# Minibinder variants against Abasic site processing protein

Target, Abasic site processing protein: MMKFLKNTILCRKIVSLRKNPMCGRYSFAALAEEVENRFHIKIDGSTWKVRYNCAPTQELAVITNEEPGKISYLRWGLIPSWAKDAAIGNKLINARSESAAEKPAFKNSISSRRCLVLSNGFYEWKKVGKIKIPMFITLKEHPLFAMAGIWDRWSAPGDINIETFSILTMKPNEIMSTIHNRMPVILSPSIERKWLETSDPEMQKKLCISPNSSAMQMHQVSTLVNSPATDHPDLIRPVGGEQASLF

Starting minibinder: MEVTEDQFETFLEIMDFEPEEPEERPAALHLARLYLRQRAKGYGLEEALDLVDEFMAEQEALA

Predicted complex (target, then binder):
């Protein structure tokens, strides 16, 4: 009886997590000049493209510690260098900052291969009864920001390298706790280069500090964002809200 | 079958699950053994995880 009940509770807990993955979508849409000025890098404007619906398995803009002066495009979903089955990357889109330095999939990456994941806002789905309402979350004073990331290089047969990344997560601040039990590690501008440079696990943990809730804002967006294939500026536009929008 | 610590911790990462209560770790280890047995039979990663999900759904339905 007791063993059966404990297993049932665990199964519900795991099934809920797998059905409601966290921090699985964001936007990176800005003018190339805005990105160059904000991150002190050079971008070839003739090939610059924005994406309002960044999703796992896509190759997305990051700044790596290996090449900190430029944008690199890495696939979202970290494939550890030791992995035999590349499909593991589909499961490793986030890494818990509290333990990443100790985990087999992440410890080598956080030690040697850090990155900045560039964004103008991220999406989370607020659960209201049986429905999920997509919310777009931004920073009030930083239209462009960096989330802390880690990356790895996986060698496929034939000397083909696949470079992939994961986004670090942490416990939510007050505003984020109303919609999810985790949030991305968002770096203040003053610590972005320190994140790239430090291999010390204790320093890395000290850099994983959430913004104050008062520095963040969110609004409801269209369910068009639910399809990863949809990519246009209307995805981040505010739409009709819950009770607050009626008053 | 014997499950190494690295295999178990990797399974937990794939499941995005961190055991919080003492009884959760033995239960999660049971799921890890199920997963690893499917991989040993030749199932791919996604197929093996689907079988773990089916097992969990059956346990939840029995409650």
């Amino acid at each position: 009886m007791m063993k059966f009940l404990k297993n049932t509770i665990l199964c519900r807990k795991i099934v809920s997590l797998r059905k409601n993955p966290m921090c699985g979508r964001y936007s990176f849409a800005a003018l190339a000049e805005e990105v160059e000025n904000r991150f002190h890098i050079k971008i070839d404007g003739s090939t610059w493209k924005v994406r309002y619906n960044c999703a796992p398995t896509q190759e997305l803009a990051v700044i790596t510690n290996e090449e900190p002066g430029k944008i690199s495009y890495l696939r979202w979903g970290l494939i550890p260098s030791w992995a035999k089955d590349a499909a593991i990357g589909n499961k490793l889109i986030n890494a818990r900052s509290e333990s990443a330095a100790e985990k087999p999939a992440f410890k080598n990456s956080i030690s040697s291969r850090r990155c900045l994941v560039l964004s103008n806002g991220f999406y989370e789905w607020k659960k209201v009864g049986k429905i999920k309402i997509p919310m777009f979350i931004t920073l009030k004073e930083h239209p462009l920001f960096a989330m802390a990331g880690i990356w790895d290089r996986w060698s496929a047969p034939g000397d083909i390298n696949i470079e992939t990344f994961s986004i670090l997560t942490m416990k939510p601040n007050e505003i984020m706790s109303t919609i999810h039990n985790r949030m991305p590690v968002i770096l203040s501008p003053s610590i972005e280069r320190k994140w790239l440079e430090t291999s010390d696990p204790e320093m890395q943990k000290k850099l994983c500090i959430s913004p104050n809730s008062s520095a963040m804002q969110m609004h409801q967006v269209s369910t068009l964002v639910n399809s990863p294939a949809t990519d246009h500026p209307d995805l981040i536009r505010p739409v009709g809200g819950e009770q607050a929008s009626l008053f | 079958m014997e499950v190494t610590e690295d295999q178990f911790e990797t399974f937990l990462e794939i499941m995005d699950f961190e055991p919080e209560e003492p009884e959760e770790r033995p239960a999660a280890l049971h799921l890890a053994r199920l997963y690893l047995r499917q991989r040993a039979k030749g199932y791919g990663l996604e197929e093996a995880l689907d079988l773990v999900d089916e097992f969990m759904a059956e346990q939840e339905a029995l409650a």

Nothing was measured in the lab; all structures and effects on binding are computed predictions.

Mutant 1. Introducing E to Q at position 9 and I to H at position 14 gave a large decline in predicted binding from the starting design. In the binder's first helix, E9 had formed a salt bridge with target K103 and touched P104, while I14 had rested against target I88 and K91. The mutant could not be placed reliably. Losing a charge pair or putting a polar ring at a hydrophobic contact could each have been responsible.

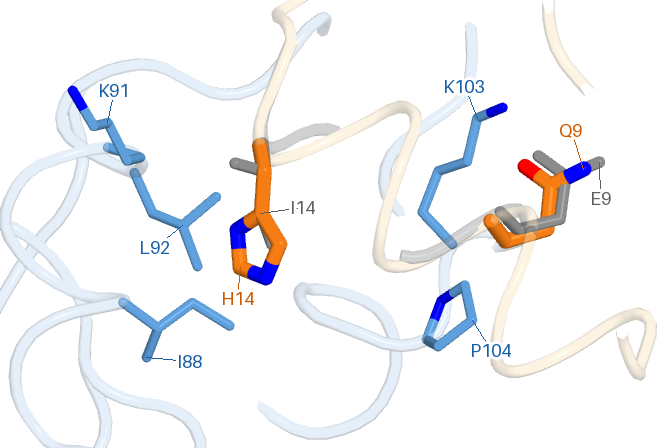
Binder replacements I to H at 14 and E to Q at 9, overlaid on the earlier pose near target I88, K91, K103 and P104, with old side chains gray, new ones orange and target residues blue. Each close-up shows one of several predicted models, with close polar atoms joined by dashes; only those that persist from model to model count as bonds in the text.

Mutant 2. In terms of predicted binding, I to M at position 14 made the binder superior to the starting design, and this mutant became the current lead. M14 kept the contacts with target I88 and K91, and binder L31 gained one with target I14. The unbranched, flexible methionine may have fitted this surface more easily while remaining hydrophobic.

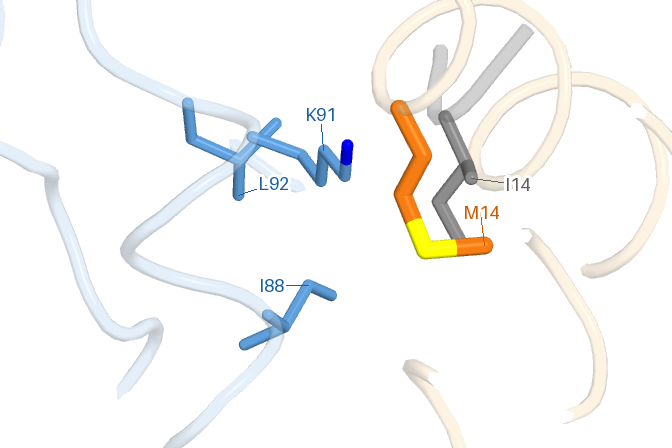
I to M at binder position 14, with target I88, K91 and L92.

Mutant 3. E to W at position 13 with L to K at position 45 was predicted to make a far looser binder than the current lead. Binder E13 had lain against target K103 and F106, and L45 against target A87 and I88, with a backbone hydrogen bond to D85. No dependable pose emerged. Tryptophan may have crowded its site, or lysine may have suited the nonpolar patch poorly.

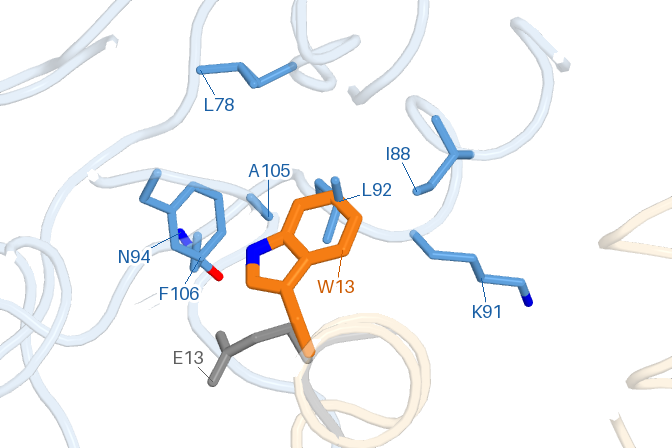
E to W at binder position 13, overlaid on the earlier pose near target L92, N94, A105 and F106.

Mutant 4. With E to D at position 21 and Q to Y at position 59, the modelled interface bound about as well as that of the current lead, which was retained. Neither acid at loop position 21 held a steady target contact. In the third helix, Y59 reached target F4 where Q59 had no lasting partner, but this aromatic contact brought no evident benefit.

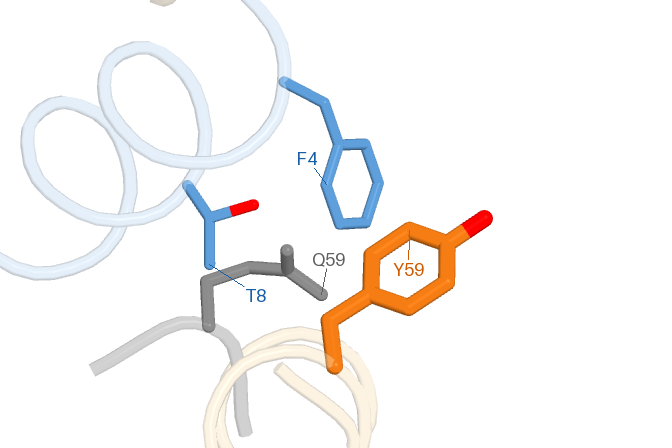
Q to Y at binder position 59, near target F4 and T8, with the old binder overlaid on the new pose.

Mutant 5. L to Q at position 31 was compared with the current lead, and its predicted binding was judged far worse. L31, in the binder's second helix, had leaned on target I14, and the mutant had no trustworthy pose. A polar amide may have been costly to bury there without hydrogen-bonding partners.

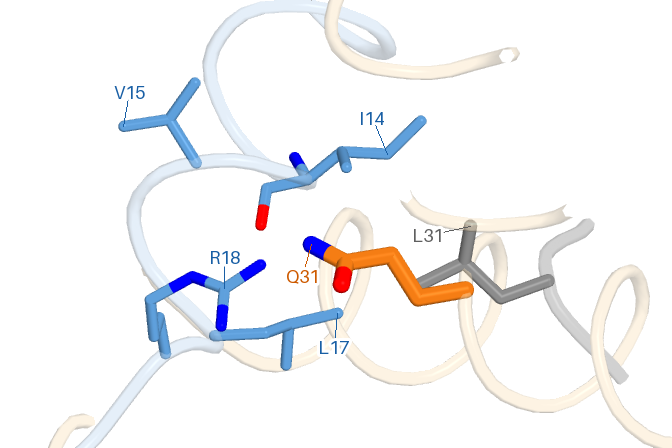
L to Q at binder position 31, overlaid on the earlier pose near target I14, V15, L17 and R18.

Mutant 6. When L to G at position 45 was introduced, the modelled complex was weaker than with the current lead. This third-helix position kept its backbone hydrogen bond to target D85 but lost its packing against A87 and I88, a plausible cause of the decline. The binder shifted, bringing its E23 against target K13 and its D53 into a salt bridge with target K91, which apparently did not compensate.

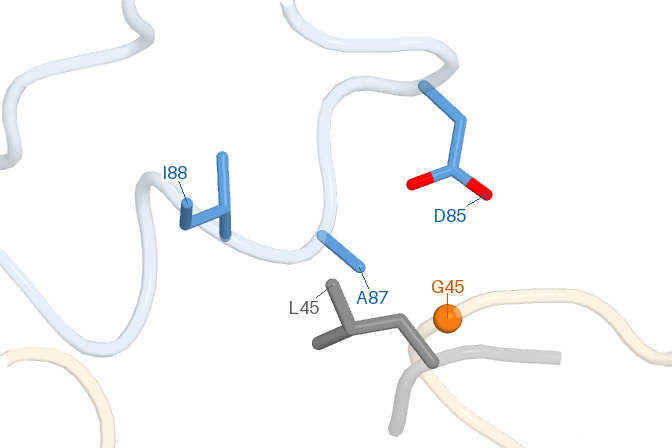
L to G at binder position 45, with target D85, A87 and I88.

Mutant 7. Introducing E to S at position 13 and E to D at position 18 improved predicted binding, and both entered the current lead. S13 still touched target F106 but no longer K103. In the binder's loop, D18 added a salt bridge to the existing contact with target R96. Binder E23 also met target K13, while L45 lost its hydrogen bond to target D85. Either reduced bulk at 13 or the new charge pair could have helped.

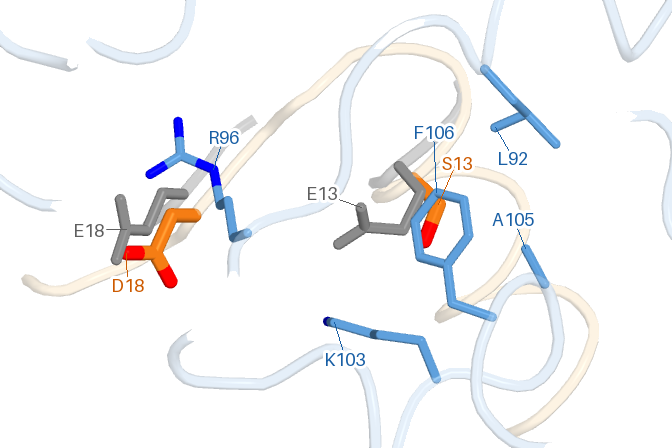
E to S at binder position 13 and E to D at 18, with target R96, K103 and F106.

Mutant 8. For binding the target, M to E at position 14 with L to I at position 45 was predicted to be far inferior to the current lead. Binder M14 had covered target I88 and K91, and L45 had covered target A87 and I88. No reliable pose remained. Both replacements bordered the same nonpolar patch, where a buried charge seemed the likelier problem, although isoleucine's branching could also have mattered.

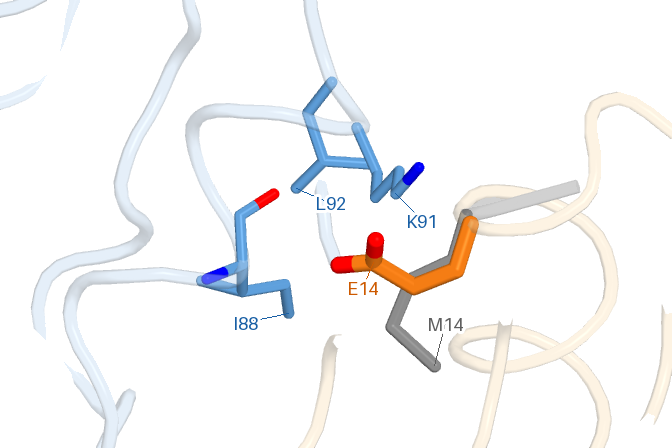
M to E at binder position 14, overlaid on the earlier pose near target I88, K91 and L92.

Mutant 9. E to R at position 21 with A to E at position 27 gave a binder expected to be looser than the current lead. The charge reversal at 21 removed a salt bridge to target K13, and position 27 moved from target K13 and I14 to C11 and I14. As the pose shifted, binder D18 lost target R96, although new contacts included binder P19 with R96 and binder E20 with target K171. The lost charge pairs or the larger, charged residue at 27 may have been to blame.

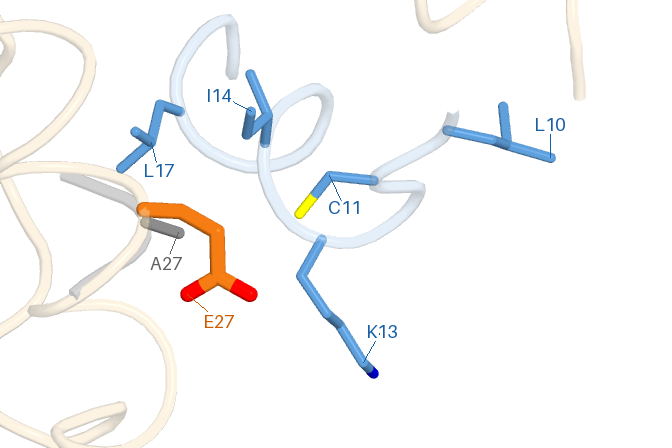
A to E at binder position 27, with target C11, K13 and I14.

Mutant 10. With E to L at position 58 and A to F at position 63, the computed interface bound much like that of the current lead, and neither replacement was kept. L58 retained target M2 and added F4. At the binder's end, F63 lay against target C11, R12 and V15, whereas alanine had only grazed V15. The extra packing did not translate into a predicted gain.

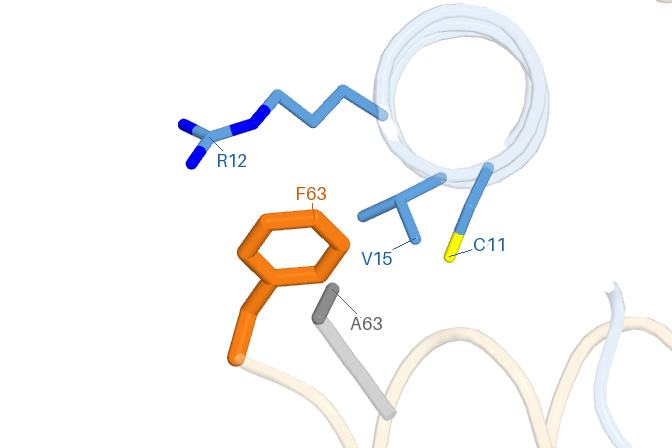
A to F at binder position 63, with target C11, R12 and V15.

Mutant 11. E to W at position 46 was assessed against the current lead, and its predicted binding came out worse. Binder E46 had touched target A87 and hydrogen-bonded to N90. Tryptophan touched both but lacked the hydrogen bond, and its bulky ring may have fitted this partly polar site poorly.

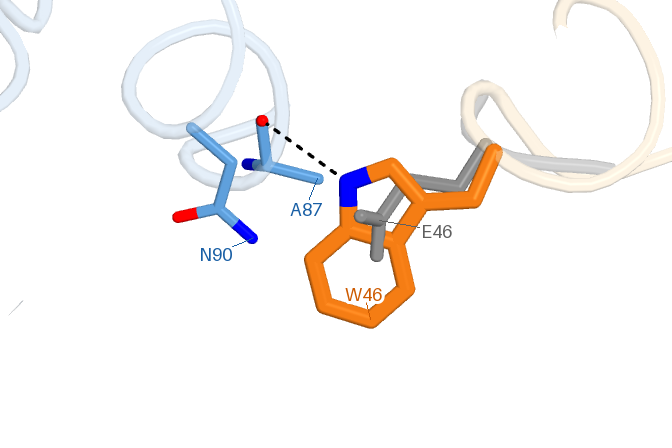
E to W at binder position 46, with target A87 and N90.

Mutant 12. When D to E at position 18 and L to G at position 31 were introduced, the predicted complex was tighter, and this mutant became the current lead. E18 stayed against target R96 but formed its salt bridge with K103. G31 gave up target I14 and only brushed C11. The pose shifted, bringing binder M15 onto target I14, V15 and R18, while binder E23 and E24 lost contacts with target K13, S16 and L17. Removing the side chain at 31 may have allowed this repacking without burying a polar group, though neither replacement was tested alone.

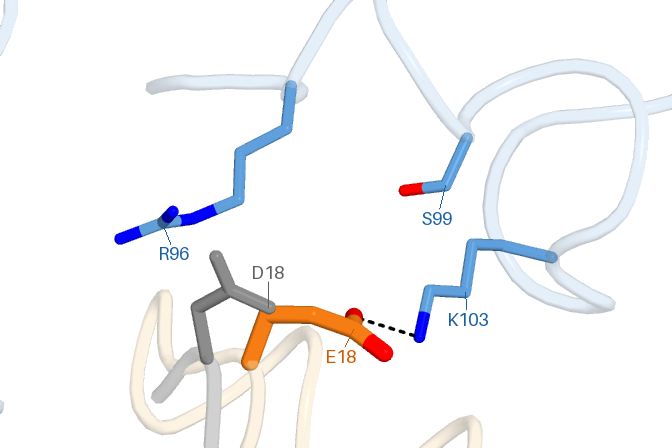
D to E at binder position 18, with target R96, S99 and K103.

Mutant 13. Introducing A to L at position 27 brought a decline in predicted binding from the current lead. Leucine kept target L10 and C11 and added I14, but binder M15 lost target V15 and binder H30 lost target C11. Binder D53 switched from target R12 to R18, and binder E24 gained target L10 and K13. The larger side chain may have wedged neighbouring residues out of a better arrangement.

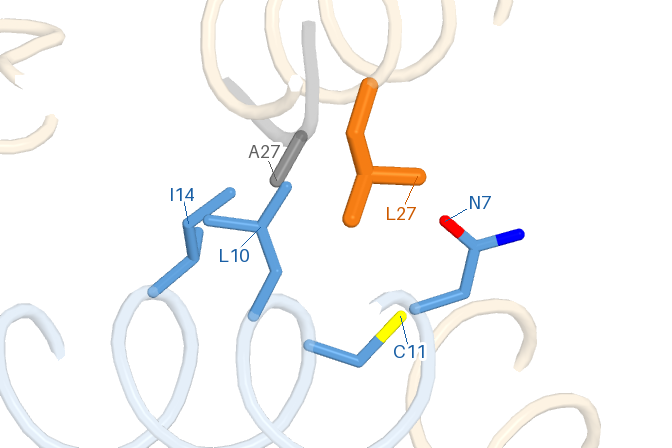
A to L at binder position 27, with target N7, L10, C11 and I14.

Mutant 14. In terms of modelled binding, D to T at position 16 with M to W at position 56 left the binder far inferior to the current lead. Loop residue D16 had held target R96 through a salt bridge and a backbone hydrogen bond, and binder M56 had nestled against target T8, C11 and R12. The mutant's placement was uncertain. Loss of the charge, crowding by tryptophan, or both could explain the result.

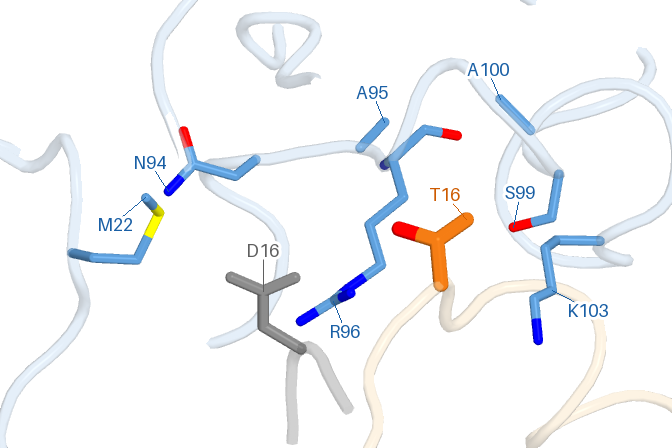
D to T at binder position 16, overlaid on the earlier pose near target N94, R96 and K103.

Mutant 15. E to R at position 46 with L to Q at position 49 was predicted to make the binder much looser than the current lead. Binder E46 had formed a salt bridge with target K91, and L49 had lain against target R18 and K91. No convincing pose was found. Arginine may have repelled K91, while glutamine may have been a poor partner for the aliphatic stems of those basic residues.

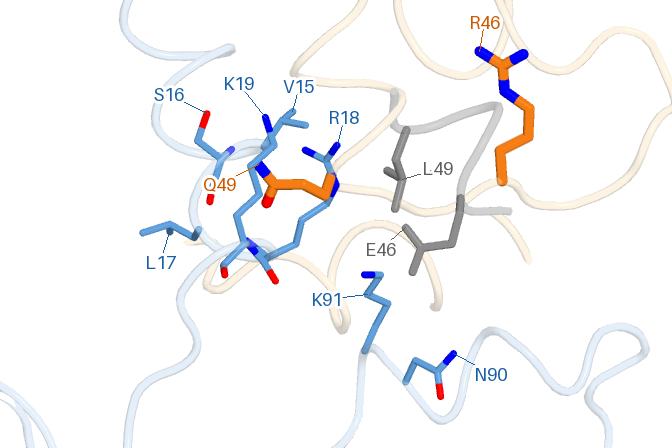
E to R at binder position 46 and L to Q at 49, overlaid on the earlier pose near target R18, N90 and K91.

Mutant 16. With H to F at position 30 and E to L at position 46, the interface was predicted to bind about the same as the current lead's, so neither replacement was kept. Position 30 exchanged target C11 for F4, N7 and T8, and position 46 traded its salt bridge with target K91 for packing against A87 and N90. Binder L45 gained target D85 but lost K91, and binder F17 lost target L17. The gains and losses may have cancelled.

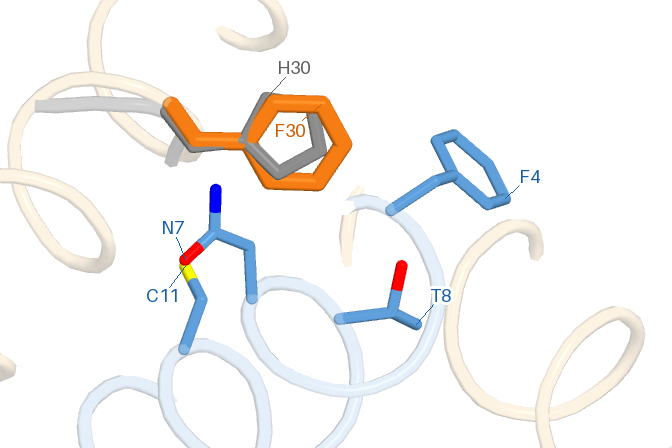
H to F at binder position 30, with target F4, N7, T8 and C11.

The best design overall was mutant 12, with a confidently modelled interface and far better predicted binding than the start. It carried E to S at position 13, I to M at position 14 and L to G at position 31, position 18 having returned to E.

Final sequence: MEVTEDQFETFLSMMDFEPEEPEERPAALHGARLYLRQRAKGYGLEEALDLVDEFMAEQEALA

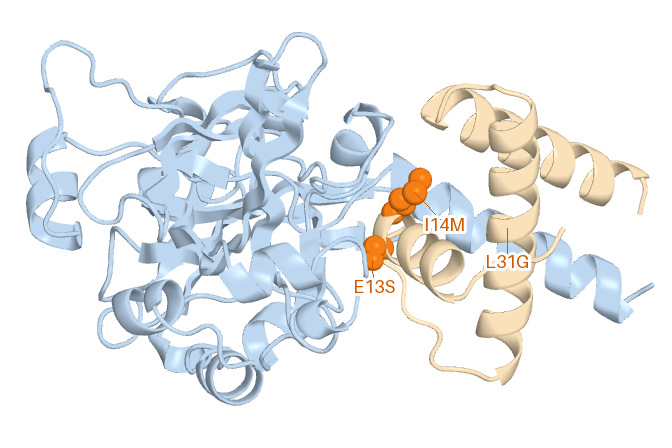
The whole final complex, with the target pale blue, the binder pale orange and side chains that differ from the start as orange spheres.

For this target, the predictions favored hydrophobic binder side chains against target A87, I88 and K91. Methionine at 14 was the only replacement to help on its own, and leucine at 45 outperformed glycine. Binder M15, F17, L49 and M56 extended the packing along the target helix from T8 to R18. Around these contacts, acidic binder residues met basic target ones: E9 and E18 paired with K103, D16 with R96, and D50, D53 and E60 with the group of R12, R18 and K19. The E46 salt bridge appeared dispensable, at least alongside F30.

The predictions also favored small binder residues: alanine at 27, serine at 13 and glycine at 31, though the last two were seen only in double mutants. They disfavored glutamine at 31, leucine at 27 and tryptophan at 46. Paired replacements gave less certain warnings against polar or charged residues at 14, 45 and 49, arginine at 21 and 46, tryptophan at 13 and 56, and removal of the acid at 16. Extra hydrophobic bulk near the binder's C-terminus offered no predicted advantage.